Substitutions in a minibinder against a Rap1a domain protein

The target is a Rap1a immunity protein domain-containing protein from Pseudomonadota, and the sequence used here may be just one domain of it. The site is a largely nonpolar surface formed by several helices and a neighboring glycine-rich loop.

Target sequence: MMNFGRKLFLITALVHQLTIPTIANAEDKNGNFVVGGGVGGVECPEFVSTMERATSHGLGSSEYTQAIYPYVMFIAGFMTGYNAQAKDTCNIFDSYSNDQRLAWLNNYCKSNPLDKFGSAVIKLSKEVYPKRKKSCS

Starting binder, 81 residues: GKKLTEEEIKKLFKELDKLAKELLKAADDADEDEDGEEIEELFFLLFYAYGALYGYYFYYLFRNNNGDDDDDVIKIIFAFA

Every structure here is computed, and every verdict on binding is drawn from those predicted interfaces, with nothing measured. Each mutant is made from the best design so far, called the parent, and compared with it. Substitutions are always in the binder.

1. G55V alters a glycine in the binder's second helix that only grazes the target's Phe78, Gly81 and Tyr82. Is this bad news for predicted binding? Yes, it is, and the parent stays. The mutant cannot be placed on the target with confidence. The helix probably lies too close to the target here to admit a branched side chain.

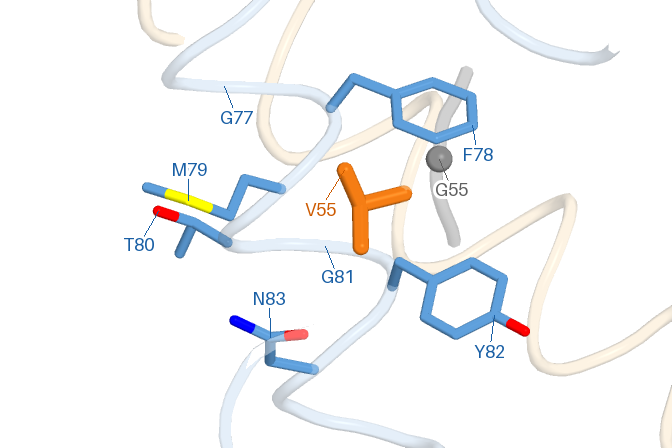
G55V laid onto the parent's pose near the target's Phe78, Gly81 and Tyr82, with the old side chain gray, the new one orange and target residues blue. Here and below, any dashes link polar atoms that lie close in one sampled model; the discussion ignores those that don't recur across predictions.

2. K3H replaces a loop lysine that rests against the target's Gln85 and hydrogen bonds to its backbone. How does predicted affinity change? It holds about steady, so Lys3 stays. Histidine still touches Gln85 but forms no hydrogen bond, and the binder moves, losing contacts with the target's Val15 and Phe33. The lysine's bond seems to contribute little.

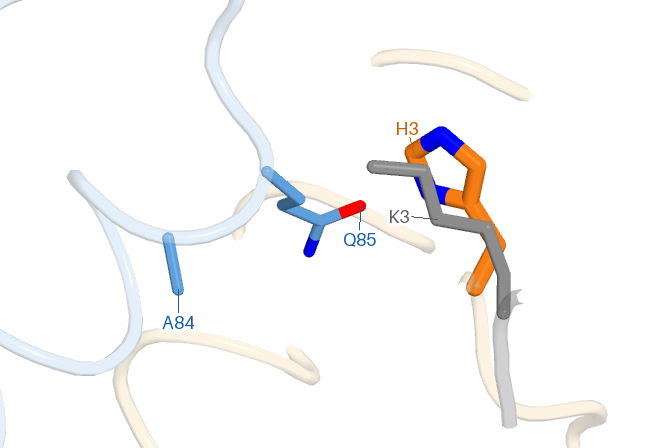
K3H beside the target's Ala84 and Gln85.

3. Y48Q and F58Y both fall in the second helix. Tyr48 covers the target's Met73, Ala76 and Gly77 and hydrogen bonds to Thr80, while Phe58 meets the target's Tyr82, Ile122 and Lys126. Can this mutant out-bind the parent in the prediction? No, it falls short and is dropped. No reliable complex emerges. Losing a ring at 48 or adding a hydroxyl at 58 could each disturb nonpolar packing, and this mutant cannot separate them.

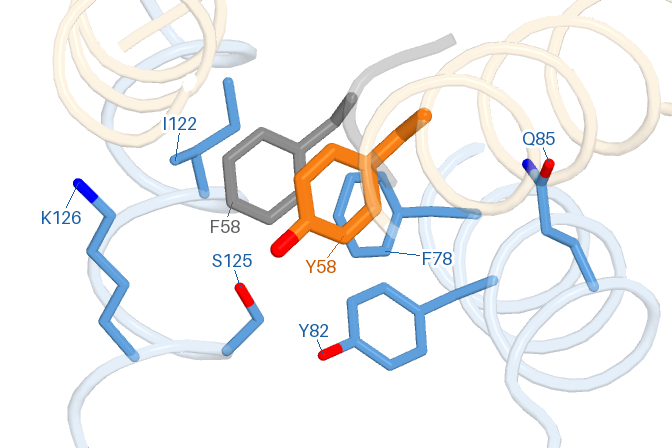
F58Y laid onto the parent's pose near the target's Tyr82, Ile122 and Lys126.

4. F43K replaces a ring lying against the target's Ile11 and Val15, and A52V enlarges an alanine touching the target's Gly77. Does the pair harm predicted binding? Yes, it does, and neither is kept. The model finds no convincing arrangement. A charge facing nonpolar side chains is a plausible cause, though the valine's part is not isolated here.

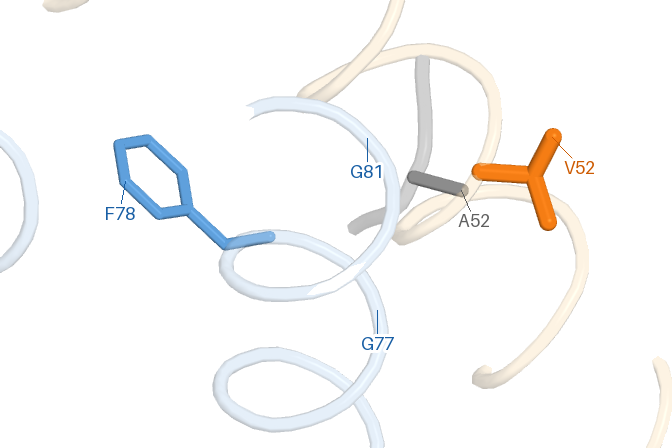
A52V laid onto the parent's pose near the target's Gly77, Phe78 and Gly81.

5. E40P removes a glutamate that forms a salt bridge with the target's Lys7 and touches Ile11. With it, F58L replaces the ring against the target's Tyr82, Ile122 and Lys126. What happens to predicted affinity? It falls, and the parent stands. The mutant's placement is too uncertain to read contacts from. Proline lacks the backbone NH that helices use and may distort this one, but leucine could share the blame.

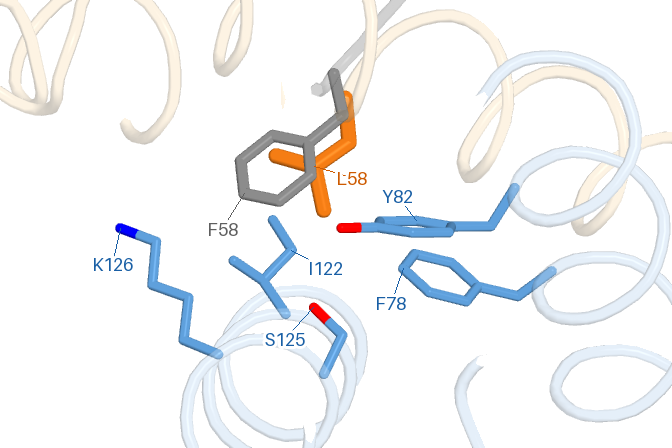
F58L near the target's Phe78, Tyr82, Ile122 and Lys126.

6. Y54F removes the hydroxyl from a ring set among the target's Val35, Phe74, Phe78, Gly118 and Ile122. N64E alters a residue with no consistent target contact. Is the mutant expected to out-bind the parent? Yes, it is, and it becomes the new parent. Phe54 keeps those neighbors except Val35, Glu64 makes no lasting contact, and the binder's Phe44 gains the target's Met73. Such a nonpolar pocket may prefer a ring without a hydroxyl, although the added charge at 64 could also matter.

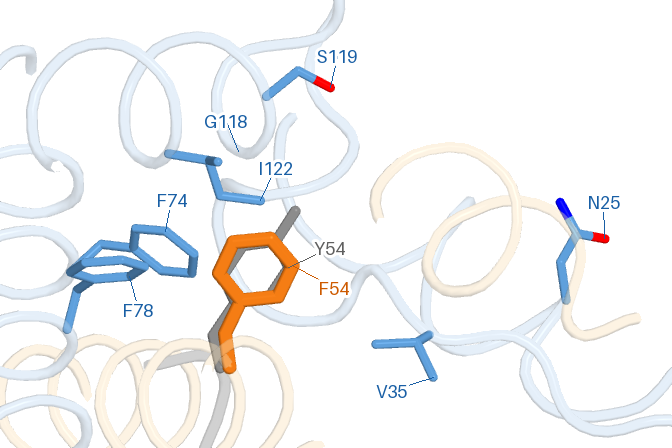
Y54F among the target's Val35, Phe74, Phe78, Gly118 and Ile122.

7. Y59V shrinks a side chain that leans on the target's Tyr82, Gln85 and Ala86. Is that bad news for modelled binding? No, it's good news, and Val59 is carried forward. Valine reaches the same residues while the binder resettles. The binder's Tyr56 now hydrogen bonds to the target's Gln85, and its Arg63 bonds to the Gln85 backbone and touches Lys87, though its Lys10 leaves the target's Phe33. The smaller group probably lets this end of the helix seat better.

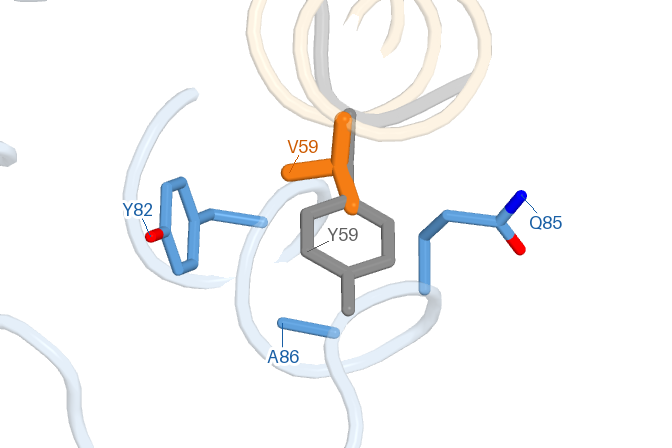
Y59V by the target's Tyr82, Gln85 and Ala86, with the earlier binder laid onto the new pose.

8. A49I enlarges a second-helix alanine that has no regular contact with the target. Which way does predicted affinity move? It stays about level, and Ala49 is retained. Isoleucine finds no partner either. As the binder repositions, its Lys10 and Phe13 meet the target's Phe33 and its Lys3 bonds to the target's Ala84 backbone, without net benefit. Bulk here seems tolerated but unused.

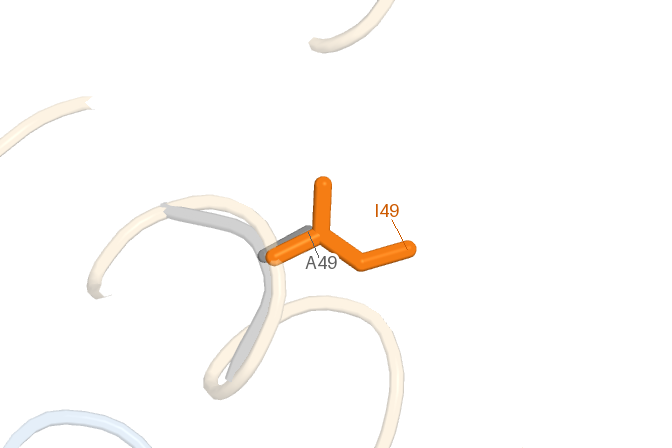
A49I, with the earlier binder laid onto the new pose and no target residue near enough to draw.

9. L46W enlarges a leucine with no stable target contact, and F54Y returns the hydroxyl to the pocket of the target's Phe74, Phe78, Gly118 and Ile122. Y56F alters a ring that lies along the target's Gly81, Ala84 and Gln85 and hydrogen bonds to Gln85. Can the mutant beat the parent's predicted binding? No, it falls far short and is discarded. In an altered pose, Trp46 reaches the target's Gly38, Tyr54 regains Val35, and Phe56 keeps its neighbors but loses the hydrogen bond. That loss, the hydroxyl at 54 and the tryptophan's bulk are all possible causes.

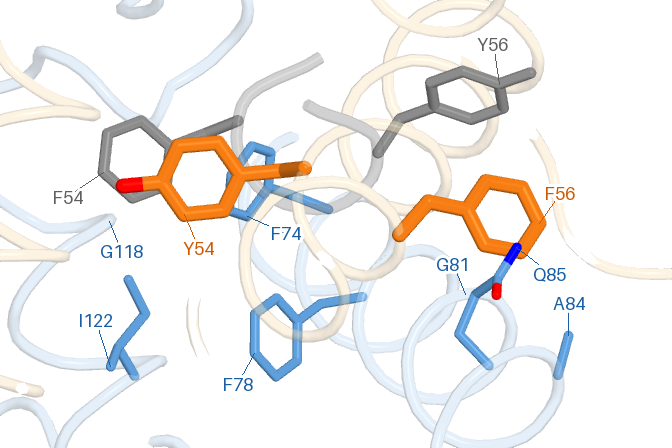
F54Y and Y56F with the target's Phe74, Phe78, Gly81, Ala84, Gln85 and Ile122.

10. F44K replaces a ring touching the target's Tyr69, and F47Y adds a hydroxyl to one against the target's Gly38, Val39 and Pro70. N66S alters a loop residue with no persistent target contact. Do these hurt predicted binding? No, they help, and all three pass into the new parent. With the binder repositioned, Lys44 lies along the target's Tyr69 and Met73, Tyr47 trades Gly38 for Phe33, and Ser66 remains free. The binder's Lys21 also reaches the target's Val35. This edge of the site may suit side chains with nonpolar bodies and polar tips, but no single substitution can be credited.

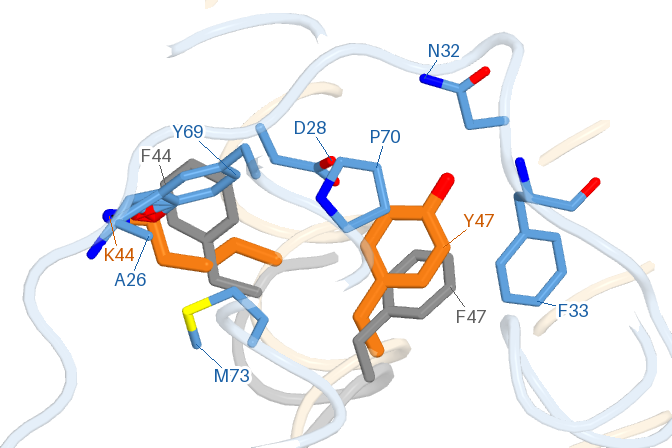
F47Y and F44K near the target's Phe33, Tyr69, Pro70 and Met73.

11. Y50A removes a ring that lies over the target's Gly37, Gly38 and Phe74, while Y57Q replaces one with no dependable target contact in this parent. How does predicted affinity respond? It falls sharply, so both tyrosines stay. The mutant yields no trustworthy complex. Glycines expose backbone that a flat ring can cover and alanine cannot, which may explain the loss, though Y57Q may contribute too.

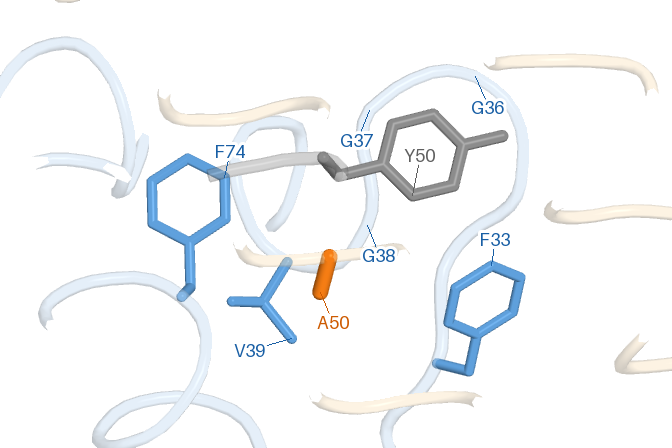
Y50A laid onto the parent's pose near the target's Gly37, Gly38 and Phe74.

12. F13Y adds a hydroxyl to a first-helix ring that has no firm target contact in the parent. Is this mutant predicted to bind more tightly? No, it roughly ties, and the parent is unchanged. Tyr13 touches the target's Val35 as the binder adjusts. The binder's Asp70 reaches the target's Lys126, but its Asp17 loses a hydrogen bond to the target's Gly36 backbone. The gains and the loss may cancel.

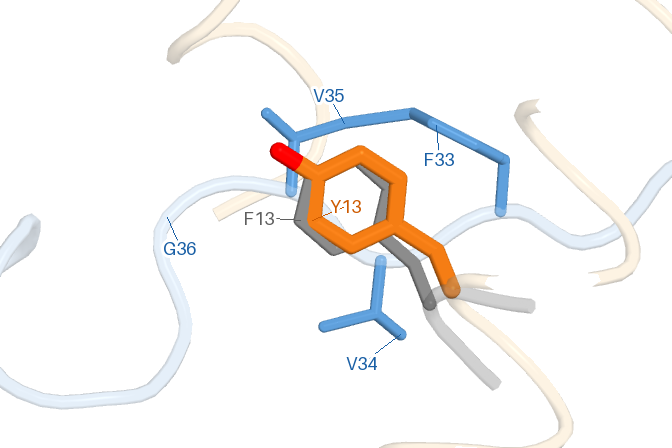
F13Y beside the target's Phe33, Val34, Val35 and Gly36.

13. L12V and A20P lie in the first helix, where Leu12 has no consistent target contact and Ala20 just brushes the target's Val35. Y56I replaces the ring along the target's Gly81, Ala84 and Gln85. Is this bad news for computed binding? Yes, very bad, and none is kept. The mutant has no credible placement. Proline may kink the first helix, and isoleucine lacks tyrosine's flat face and hydroxyl, but the effects cannot be told apart.

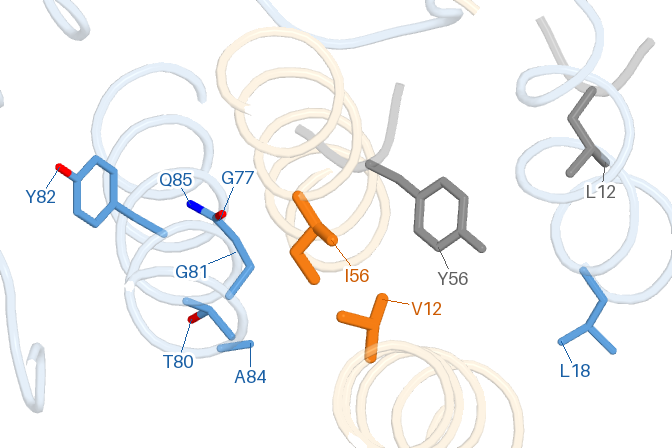
Y56I and L12V with the target's Leu18, Gly81, Ala84 and Gln85.

14. A52V now comes alone, at an alanine that touches the target's Gly77 and shares a backbone hydrogen bond with it. What does it do to predicted affinity? Affinity is expected to hold about steady, and Ala52 remains. Valine keeps the bond and also reaches the target's Val15 and Thr80, while the binder's Tyr56 slips off the target's Ala84. There seems to be room for valine, which points toward F43K in mutant 4, although the parent was different then.

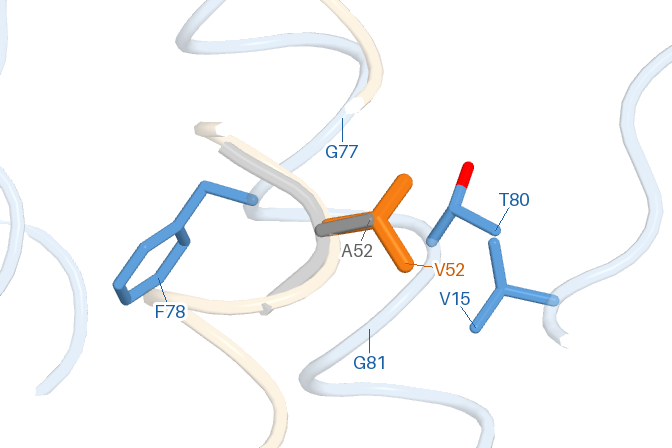
A52V among the target's Val15, Gly77 and Thr80.

15. Y48Q also comes alone, replacing the ring that spans the target's Met73, Ala76, Gly77 and Thr80 and hydrogen bonds to Thr80. Can it outdo the parent in modelled binding? No, it falls short, and Tyr48 stays. The binder moves, and glutamine touches only the target's Met73. It apparently supplies neither the ring's breadth nor its reach to Thr80. This substitution may be enough to explain mutant 3.

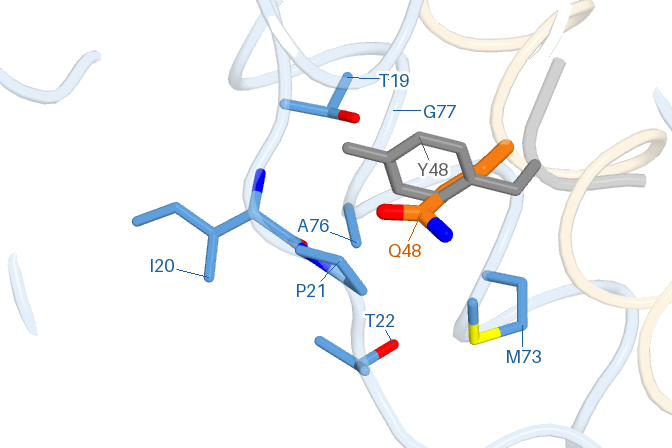
Y48Q near the target's Met73, Ala76 and Gly77.

16. F13Y returns, at a ring still without firm target contact, together with F58I, at a ring resting on the target's Tyr82 and Ile122. Is the pair bad for predicted binding? No, it's good, and both enter the new parent. Ile58 keeps those neighbors and adds the target's Phe78, while Tyr13 lies along the target's Phe33, Val34 and Val35. The first helix resettles, gaining the target's Ile11, Ala26 and Asp28 but losing its bond to Gly36. F13Y alone tied on the same parent, so F58I probably drives the gain, alone or with Tyr13. Isoleucine may fit this nonpolar patch more snugly, whereas leucine was tried only alongside a proline.

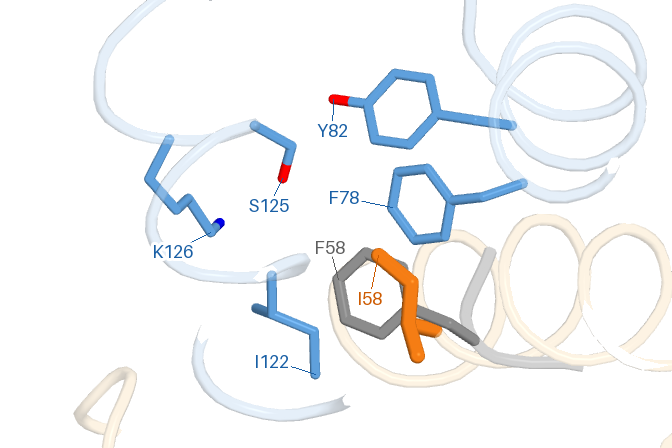
F58I among the target's Phe78, Tyr82 and Ile122.

17. Y57Q replaces a ring that, in this parent, sits against the target's Phe33 and Val35. What change in predicted affinity follows? It falls, and Tyr57 is kept. Glutamine meets the target's Thr22 and Ile23 instead, and the displaced binder gives up contacts with Ala26, Asp28 and Ala84. The ring probably helps hold the nonpolar stretch of the target's loop, and its loss may also have contributed in mutant 11.

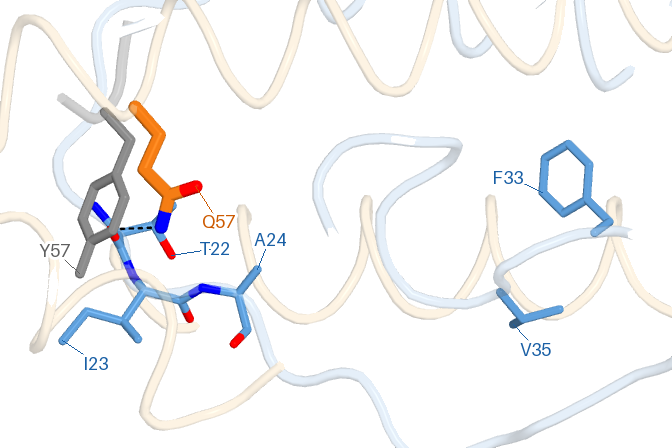
Y57Q with the target's Thr22, Ile23, Phe33 and Val35.

18. E40L replaces a glutamate that no longer has a steady partner on the target. Can the mutant out-bind the parent in the model? No, it about ties, and Glu40 stays. Leucine touches the target's Tyr69, while the first helix exchanges some target contacts for others. The added nonpolar contact seems to be worth little. With the salt bridge already gone from this parent, the tie does not settle what went wrong in mutant 5.

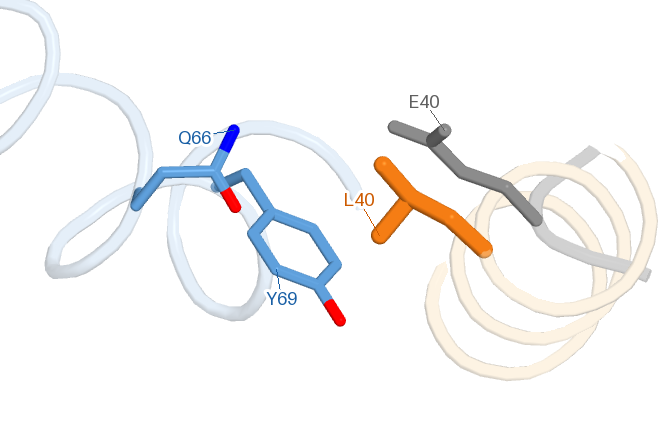
E40L near the target's Gln66 and Tyr69.

The best design overall is mutant 16, carrying F13Y, F44K, F47Y, Y54F, F58I, Y59V, N64E and N66S. It is predicted to bind far better than the starting binder, and its interface is modelled with confidence.

Final sequence: GKKLTEEEIKKLYKELDKLAKELLKAADDADEDEDGEEIEELFKLLYYAYGALFGYYIVYLFRENSGDDDDDVIKIIFAFA

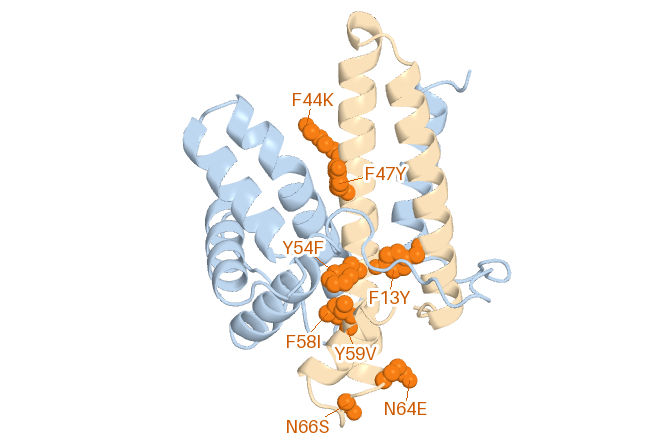
The whole final complex, with the target pale blue, the binder pale orange and the side chains that differ from the start as orange spheres.

The predictions favor a binder whose second helix lies close along the target's helix around Gly77 and Gly81. At that seam they favor glycine at binder position 55 and accept alanine or valine at 52. Aromatic residues surround it: the binder's Tyr48 spans the target's Met73 to Thr80, and its Tyr57 meets the target's Phe33 and Val35. The models also support Tyr50 over the target's glycine-rich loop, Phe54 between the target's Phe74, Phe78 and Ile122, and Tyr56 bonded to the target's Gln85, though these were changed only in combinations.

Near the target's Tyr82, the predictions favor compact branched side chains, valine at 59 and probably isoleucine at 58. Polar-tipped Lys44 and Tyr47 appear to suit the edge by the target's Tyr69 and Pro70. The substitutions tried singly at 3, 13, 40 and 49 make little predicted difference. The models argue against valine at 55 and glutamine at 48 or 57 and, less directly, against lysine at 43 or proline within the helices.